The nanobody in this study covered a surface of a Bacteroidota glycosyltransferase formed by helical segments and their adjoining loops. Acidic side chains lay there alongside aromatic and aliphatic ones, with stretches of exposed backbone available for hydrogen bonding.

Target sequence: MVDEALIIFIKNPVKGLVKTRLAKDIGEEQALAVYHKLLHHTREVALQVHAARYLFYADDSNYNDEWLASYFTKYCQQGDNLGSKMHHAFETVFGAGHSKAIIIGADCPSVTASHLNDACRQLDDYDVVIGPATDGGYYLLGMSALYPALFEQKSWSKPVLLEETKATCGNLGLSYYLLPTLTDIDDKDDLEREKPGWLR

Starting nanobody (VHH) sequence: QVQLQESGGGLVQAGGSLRLSCAASGSTSSIYRMGWYRQAPGKEREFVAGINRRGITWYADSVKGRFTISRDNDTVYLQMNSLKPEDTAVYYCAAGVVRSGYGRTPFDYWGQGTQVTVSS

Modelled complex:
């Protein structure tokens, strides 16, 4: 068993149920197409990471999709909010015997295997690794032991999330490493700002 | 089992310096990090500084630039410069050990504490 676990949170690509904020600007069909491209990118990156891969669906994990079960262990997200869902996912992979774990979503077109492999390496030396997002959150969170406080009393989907997370590390005496800042795609402005050629 | 013994506390005038020491003994090969916390009367214990086996250090914002943590084998030091009355507290050495698990604190072992008093 490898020491590293890669946790990936996704939603099944169903028109009208994904990228709904983007869909208000460009329509549901185009928003679905963007999400398919983000899923494809995330899957290809994940396959290049030296880690056990755990895929957590926001909805039905029985979806017959391109995430092959030979490469991904599949679960449903469990919890009342994003924090409890992430807590459950980390609990699951640490309970399986991994000593390091990182989590990503499927919203970041510029994330690479190099970013993810570096995050895992930094967990040899740091308690926590954070990939900051331009919106004030993070595209990646990693830890070398389970710290429930990282998931408690956080302003999910708000621009203060990164600073709240850093403050929790400070209060607990945890060291943390920051990866390069990247952009998640949530609305039309984000889409226009990123690499529009392959993502459009 | 890990035992931690602090020394070096005392009374100092504002602007002065102190150097705390913490000697670890017992099963010290399992220690992956050591650090300092402090507790002022009527306040919660707060993190001050940490160091790991590879020499990476990290600090609370309130002490950055004034305090320096260092390690020599199983002894950890806290050099405290430009001391302020607000630094008055009992200082505790702490150590974290390598083990699997979840839902736990980052430091497993604690010393008895050493008093630092900064007079104005």
């Amino acid at each position: 068993m490898v020491d590293e676990a890669l946790i990936i949170f996704i939603k099944n690509p169903v028109k009208g149920l994904v990228k709904t904020r983007l869909a208000k600007d460009i329509g549901e069909e185009q928003a679905l197409a963007v999400y398919h491209k983000l899923l494809h990118h995330t899957r290809e990156v994940a396959l290049q990471v030296h880690a056990a891969r755990y895929l957590f669906y926001a909805d039905d994990s029985n979806y017959n999709d391109e995430w092959l079960a030979s490469y991904f262990t599949k679960y449903c997200q469990q919890g009342d909010n994003l924090g409890s869902k992430m807590h459950h996912a980390f609990e699951t992979v640490f309970g399986a015997g991994h000593s390091k774990a990182i989590i990503i979503g499927a919203d970041c077109p510029s994330v690479t295997a190099s970013h993810l492999n570096d995050a895992c390496r930094q967990l040899d030396d740091y308690d926590v690794v954070i990939g900051p997002a331009t919106d004030g959150g993070y595209y990646l969170l990693g830890m070398s032991a389970l710290y429930p406080a990282l998931f408690e009393q956080k302003s999910w989907s708000k621009p203060v999330l990164l600073e709240e997370t850093k403050a929790t590390c400070g209060n607990l005496g945890l060291s943390y490493y920051l990866l390069p800042t990247l952009t998640d795609i949530d609305d039309k402005d984000d889409l226009e700002r990123e690499k529009p050629g392959w993502l459009r | 089992q890990v035992q931690l013994q602090e020394s070096g506390g005392g009374l100092v005038q504002a602007g002065g310096s102190l150097r705390l020491s913490c000697a670890a003994s017992g099963s010290t090969s399992s220690i992956y990090r050591m650090g300092w916390y402090r507790q002022a009367p009527g306040k919660e214990r707060e993190f001050v500084a940490g160091i790991n086996r590879r020499g990476i250090t990290w600090y609370a914002d309130s002490v950055k630039g004034r305090f320096t943590i260092s390690r020599d084998n199983d002894t950890v030091y806290l050099q405290m410069n430009s001391l302020k009355p607000e630094d008055t507290a009992v200082y505790y050495c702490a150590a974290g050990v390598v083990r699997s698990g979840y839902g736990r604190t980052p430091f497993d072992y604690w010393g008895q504490g050493t008093q630092v008093t900064v007079s104005s």

All structures and binding effects described here were computed estimates and would need confirmation by experiment. Residues are numbered sequentially along each chain, without an antibody numbering scheme. Every substitution was made in the nanobody, and each mutant was compared with the parent sequence, meaning the best design up to that point.

If tested, the mutant with W to G at position 58 was expected to come out far behind the parent sequence. In CDR2, W58 had lain against the target's G173, L174 and S175 and hydrogen-bonded to the backbone of G173. The mutant could not be placed reliably on the target, presumably because glycine supplied neither the broad ring nor its hydrogen-bond donor.

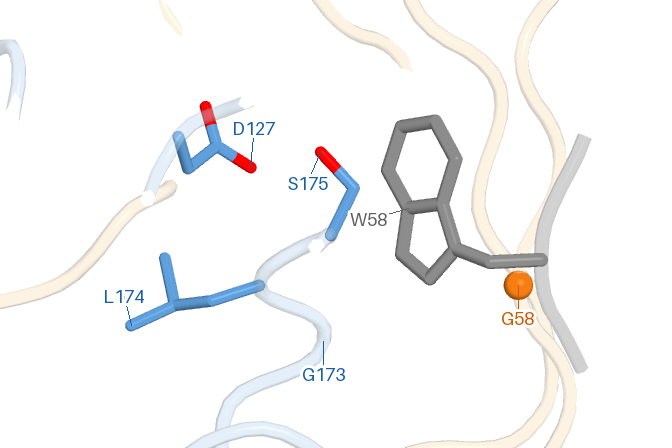
W to G at position 58 beside target G173, L174 and S175, with the old side chain in gray, the new residue in orange and the target in blue. Throughout, dashed lines are the polar contacts of just the one model drawn; the text counts only contacts that most of the models share.

In this binder, R to I at position 33 together with Y to S at position 102 greatly reduced predicted binding. R33 of CDR1 had formed a salt bridge with target D127, while Y102 of CDR3 had rested on target E91 and L146. No dependable binding geometry emerged, and the loss of the charge could not be separated from that of the ring.

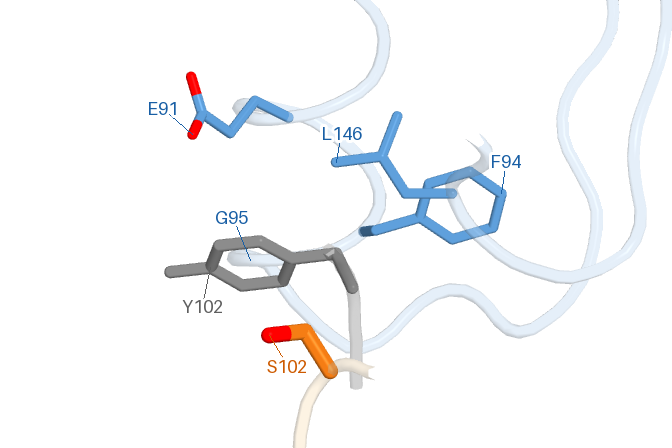
Y to S at position 102 near target E91, F94, G95 and L146, with the mutant laid onto the earlier design's pose.

The computed effect of G to P at position 101 was roughly neutral. The CDR3 glycine had only grazed target L146, whereas proline formed a backbone-to-backbone hydrogen bond with it and leaned on target F94. Its neighbor Y102 left E91 and L146 to contact F94 and hydrogen-bond to its backbone. These gains and losses apparently balanced, and the parent sequence was kept.

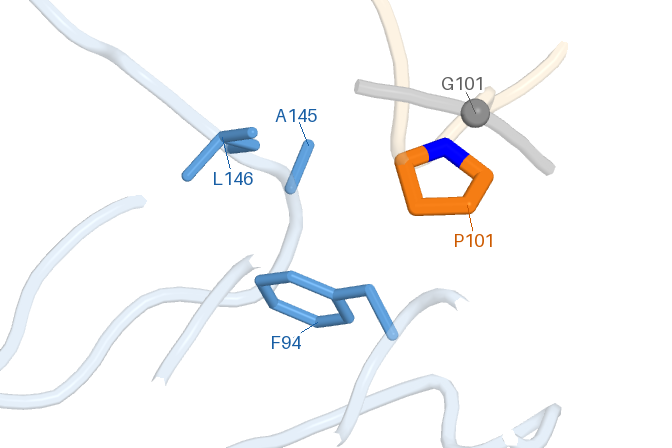
G to P at position 101 beside target F94, A145 and L146.

A mutant with Y to W at position 32 was predicted to come out ahead, and it became the parent sequence. The CDR1 tyrosine had brushed target D127, and tryptophan extended this light contact to D124 and D125, while the binder's Y102 lost touch with E91. The larger ring may have covered the acidic loop better, although such faint contacts offered only a partial explanation.

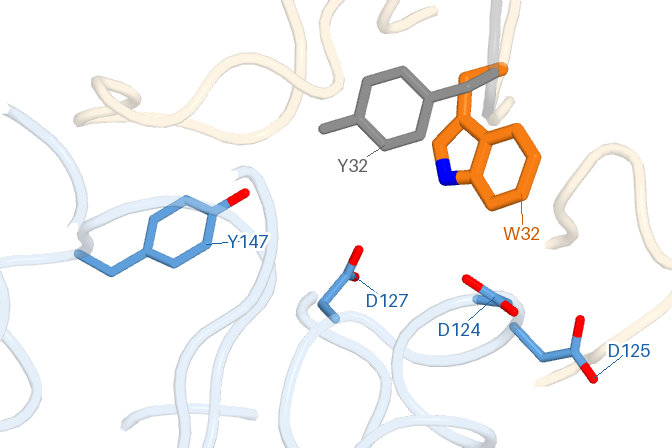
Y to W at position 32 near target D124, D125, D127 and Y147.

Changing F to W at position 107 boosted modelled binding, and this substitution was also carried forward. Both rings at this CDR3 position lay against target G173, but tryptophan added a hydrogen bond to the backbone of target L172. The indole NH, which phenylalanine lacks, probably accounted for the gain by satisfying a backbone carbonyl while preserving the aromatic contact.

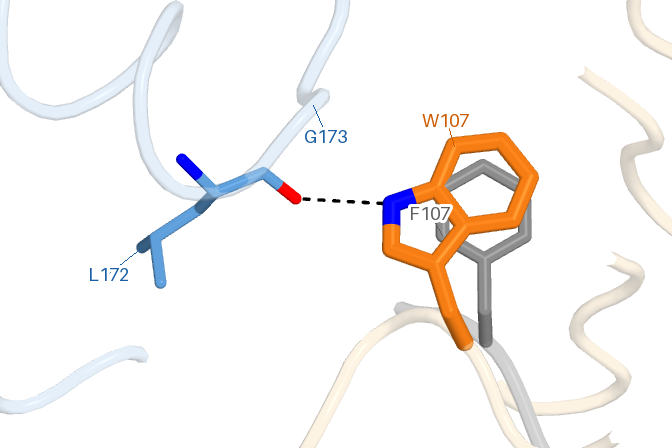
F to W at position 107 beside target L172 and G173.

Judged against the new parent sequence, the predicted effect of I to L at position 56 was about neutral. Isoleucine in CDR2 had contacted target D125 and Y126, and leucine retained only Y126. The binder's W58 also lost its close fit against G173, and its S100 parted from target S99. These contacts seemed to matter little here, and the parent sequence stood.

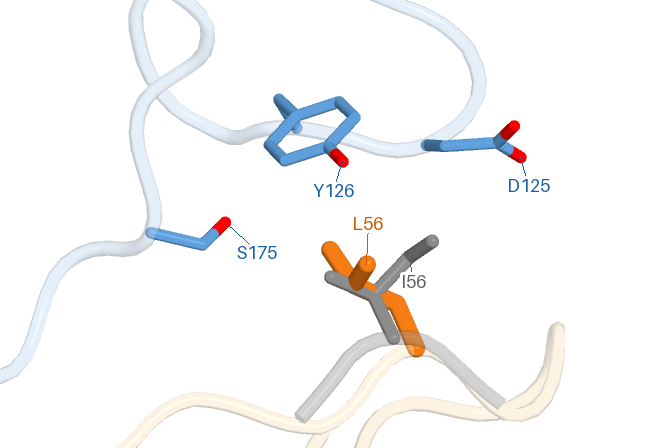
I to L at position 56 near target D125, Y126 and S175.

With G to D at position 103, the nanobody was expected to fall behind the parent sequence. The CDR3 glycine had skimmed target L146, and aspartate skimmed both L146 and P148. The binder's Y102 gained a backbone hydrogen bond with L146, but S100 lost target S99. A carboxylate without a partner, beside nonpolar side chains, was a plausible liability.

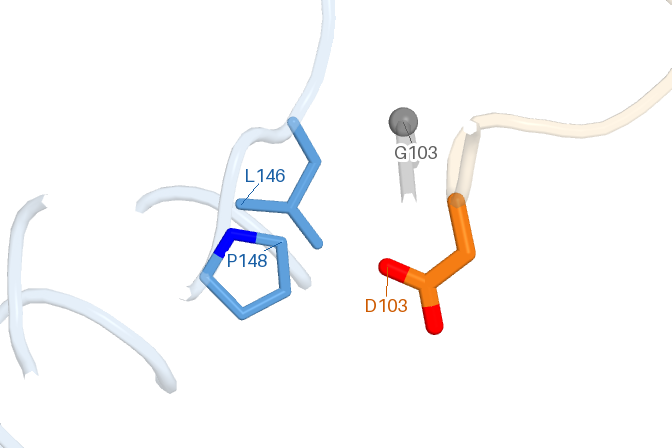
G to D at position 103 near target L146 and P148, with the old binder laid onto the new pose.

Combining I to E at position 56 with S to T at position 100 sharply reduced computed binding. I56 had sat against target D125 and Y126, and S100 of CDR3 against target S99, but the mutant's placement was too uncertain to assign new contacts. Glutamate could have been repelled by D125, although the added methyl group of threonine might also have contributed.

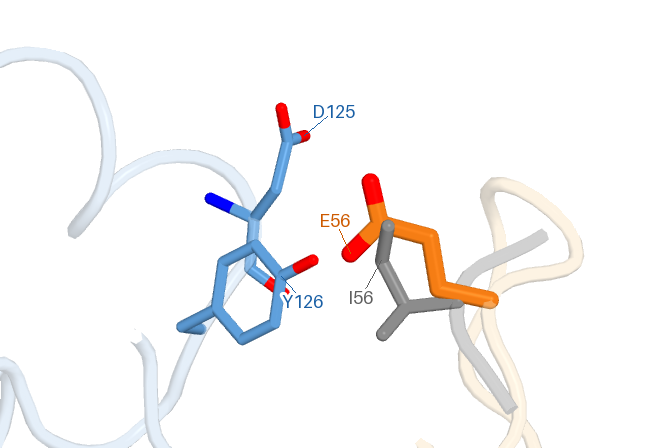
I to E at position 56 beside target D125 and Y126.

The joint effect of I to W at position 56 and G to I at position 101 was a large predicted reduction. In the parent sequence, I56 met target D125 and Y126, and G101 by then shared a backbone hydrogen bond with target L146. The mutant yielded no trustworthy complex. Both substitutions added bulk, and either could have caused crowding.

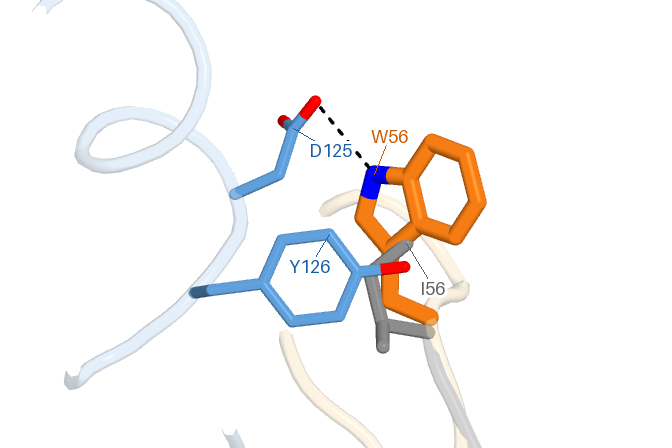
I to W at position 56 beside target D125 and Y126.

If tested, G to D at position 101 was expected to trail the parent sequence. The backbone hydrogen bond to target L146 disappeared, aspartate found no steady contact, and the binder's S100 left target S99. Since proline had been tolerated here in an earlier background, the cost may have come from the charge or from altered loop geometry, more than from simply having a side chain.

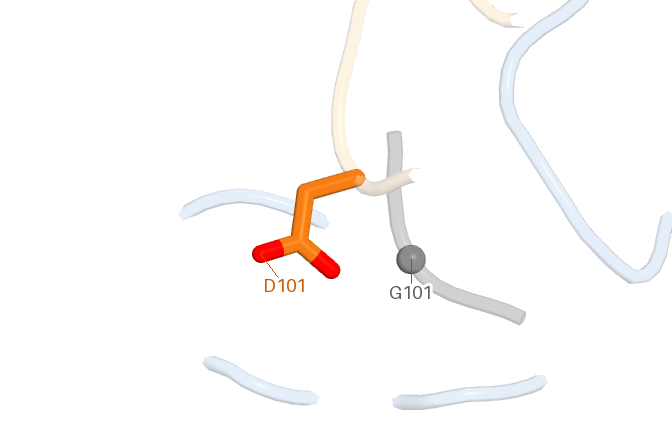
G to D at position 101, with no target residue close enough to be drawn.

In this binder, W to F at position 32 with R to T at position 33 greatly weakened predicted binding. W32 had lightly touched target D124, D125 and D127, and R33 had paired with D127. No reliable arrangement was found for the mutant. Both mutants lacking R33 had thus fared badly, which was consistent with an important salt bridge, but each carried a second substitution.

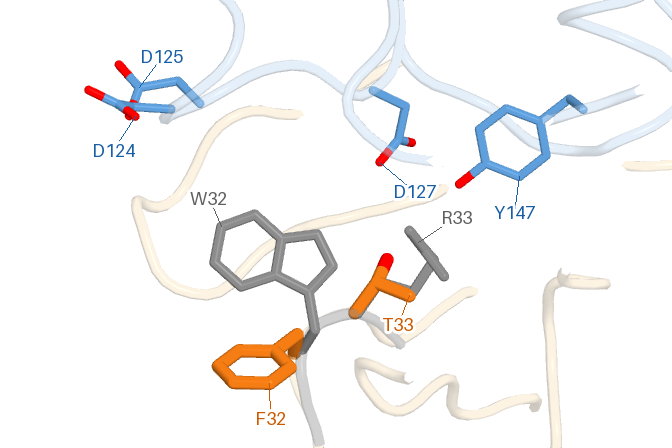
W to F at position 32 and R to T at position 33 near target D124, D125, D127 and Y147, with the mutant laid onto the earlier design's pose.

The modelled effect of I to F at position 56 was a large reduction. Phenylalanine still contacted target D125 and Y126, while the binder's W58 lost its fit against G173 and S100 lost target S99. Leucine had shed those same contacts without penalty, so they did not explain the result. A rigid aromatic ring may simply have fitted less well than a branched aliphatic chain.

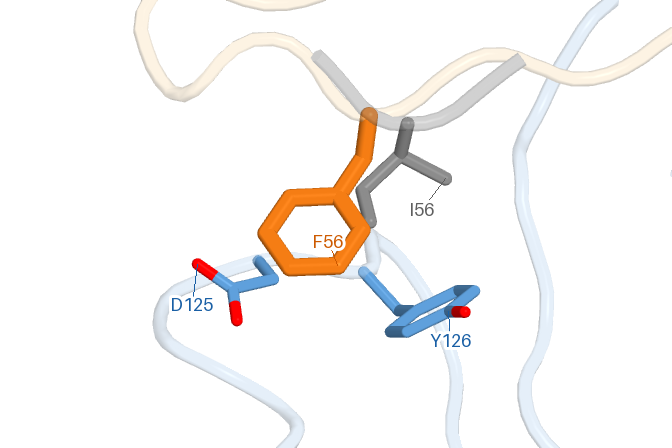
I to F at position 56 beside target D125 and Y126.

The mutant with W to M at position 32 was predicted to come out behind the parent sequence. Methionine kept none of tryptophan's glancing contacts with target D124, D125 and D127 in any steady way. Together with the earlier comparison to tyrosine, this suggested that a large, flat ring was useful even at the margin of the interface.

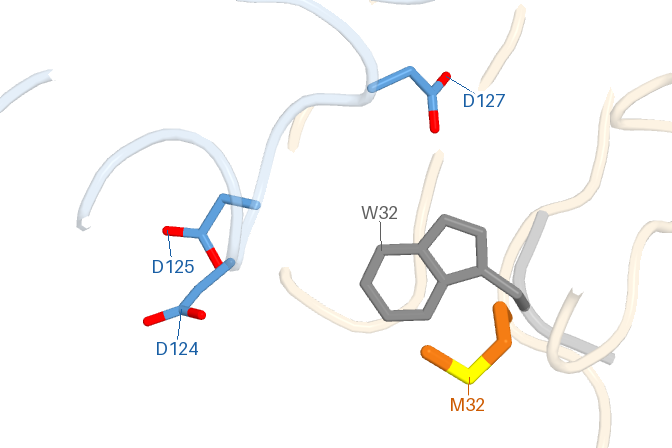
W to M at position 32 near target D124, D125 and D127.

Changing P to R at position 106 strongly reduced computed binding. The CDR3 proline had nestled against target L172 and L174. Arginine instead formed a salt bridge with target D127 and both touched and hydrogen-bonded to Y147, while the binder's S100 lost target S99. The new polar bonds apparently could not replace proline's nonpolar fit and rigidity, particularly as R33 already served D127.

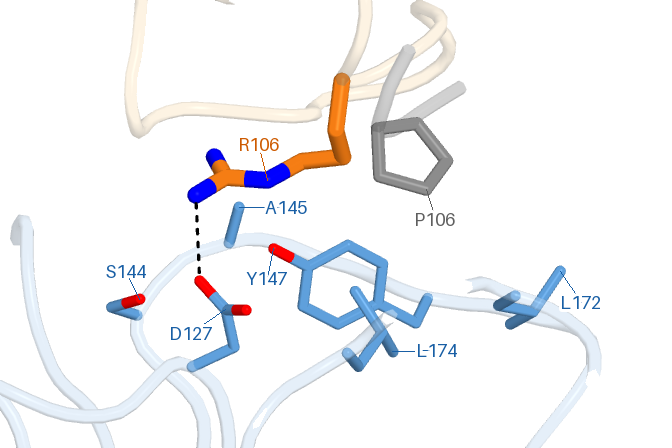
P to R at position 106 among target D127, Y147, L172 and L174.

The predicted effect of I to L at position 56 together with Y to L at position 102 was an improvement, and both entered the parent sequence. L56 again kept target Y126 and released D125. Y102 had by then lain against target F94 and G95, and leucine held both while also reaching E91. The binder's R54 gained contact with target D124. Because L56 alone had been neutral, the benefit probably came from L102 fitting the helix more closely, though it might have required the pair.

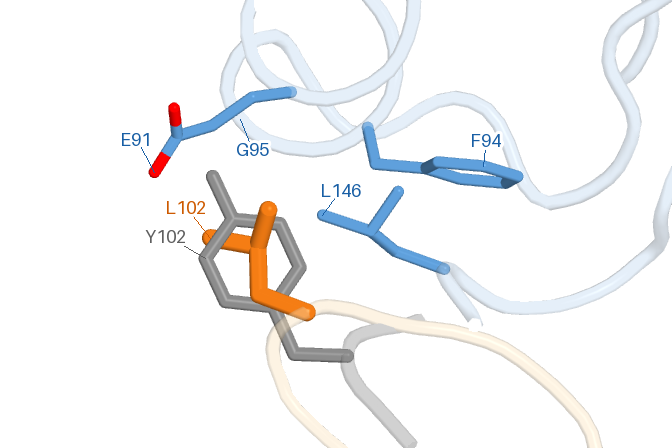
Y to L at position 102 beside target E91, F94, G95 and L146.

If tested, R to Y at position 54 combined with G to A at position 103 was expected to fall behind the parent sequence. R54 of CDR2 had lain along target D124 and D125, hydrogen-bonding to the backbone of the first and forming a salt bridge with the second. Tyrosine merely brushed them. Alanine turned glycine's faint contact with target L146 into a backbone hydrogen bond, and the binder's R104 gained a salt bridge with target E91 and contact with P148. Losing R54 may have outweighed these gains, but neither substitution was examined alone.

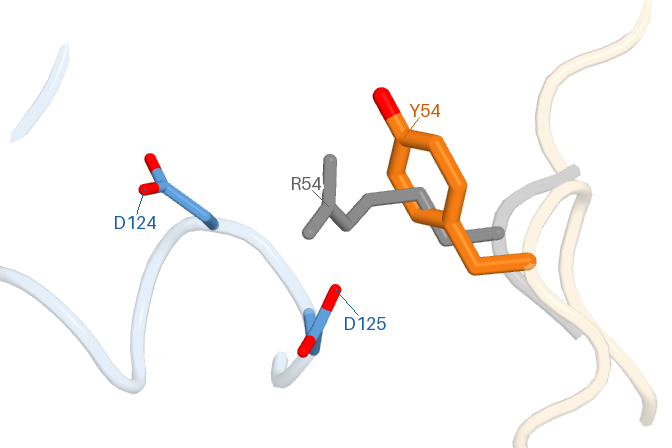
R to Y at position 54 beside target D124 and D125.

In this binder, W to S at position 58 greatly reduced modelled binding. Tryptophan had covered target L174 and S175 and hydrogen-bonded to the backbone of G173, which serine scarcely reached. The binder's R54 also lost its hydrogen bond to target D124. As with glycine, a small residue seemed unable to stand in for the indole.

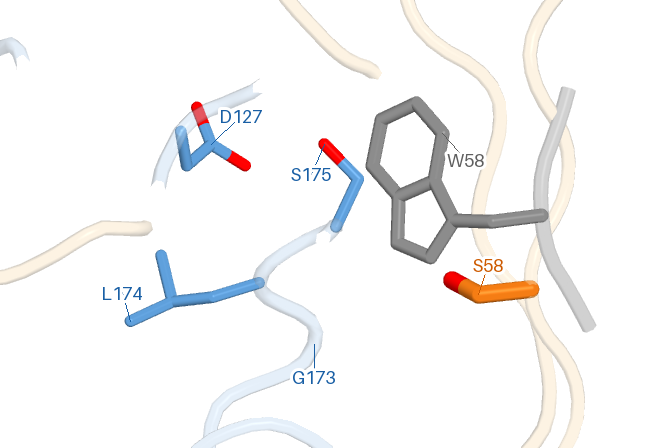
W to S at position 58 near target D127, G173, L174 and S175.

The best design overall carried Y to W at position 32, I to L at position 56, Y to L at position 102 and F to W at position 107. It was predicted to bind far better than the starting nanobody, with a confidently modelled interface.

Final sequence: QVQLQESGGGLVQAGGSLRLSCAASGSTSSIWRMGWYRQAPGKEREFVAGINRRGLTWYADSVKGRFTISRDNDTVYLQMNSLKPEDTAVYYCAAGVVRSGLGRTPWDYWGQGTQVTVSS

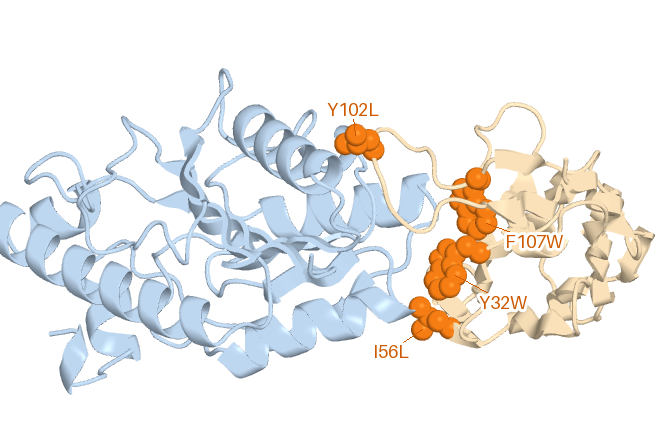
The whole final complex, with the target in pale blue, the binder in pale orange and the side chains that differ from the start as orange spheres.

The predictions favored a binder that met the target's L172 to S175 segment with large rings and hydrogen-bond donors. W58 and W107 provided both, supported by framework Y37 at the backbone of L172 and F47 against G173, while P106 fitted against Y147, L172 and L174. At the target's acidic loop, the favored design kept R33 opposite D127, R54 opposite D125 and N52 at the backbone of D125, with W32 at the edge. The case for the two arginines rested on their contacts and on double substitutions. Medium-sized aliphatic side chains suited position 56, against target Y126, and position 102, against the helix bearing E91, F94 and G95. Glycine at position 101 allowed a backbone pairing with target L146.

The predictions disfavored small residues at position 58, phenylalanine at 56, methionine at 32, aspartate at 101 or 103, and arginine at 106. On this surface, a new salt bridge did not guarantee a gain, and the favored substitutions were uncharged ones that appeared to improve the fit or to satisfy the target's exposed backbone.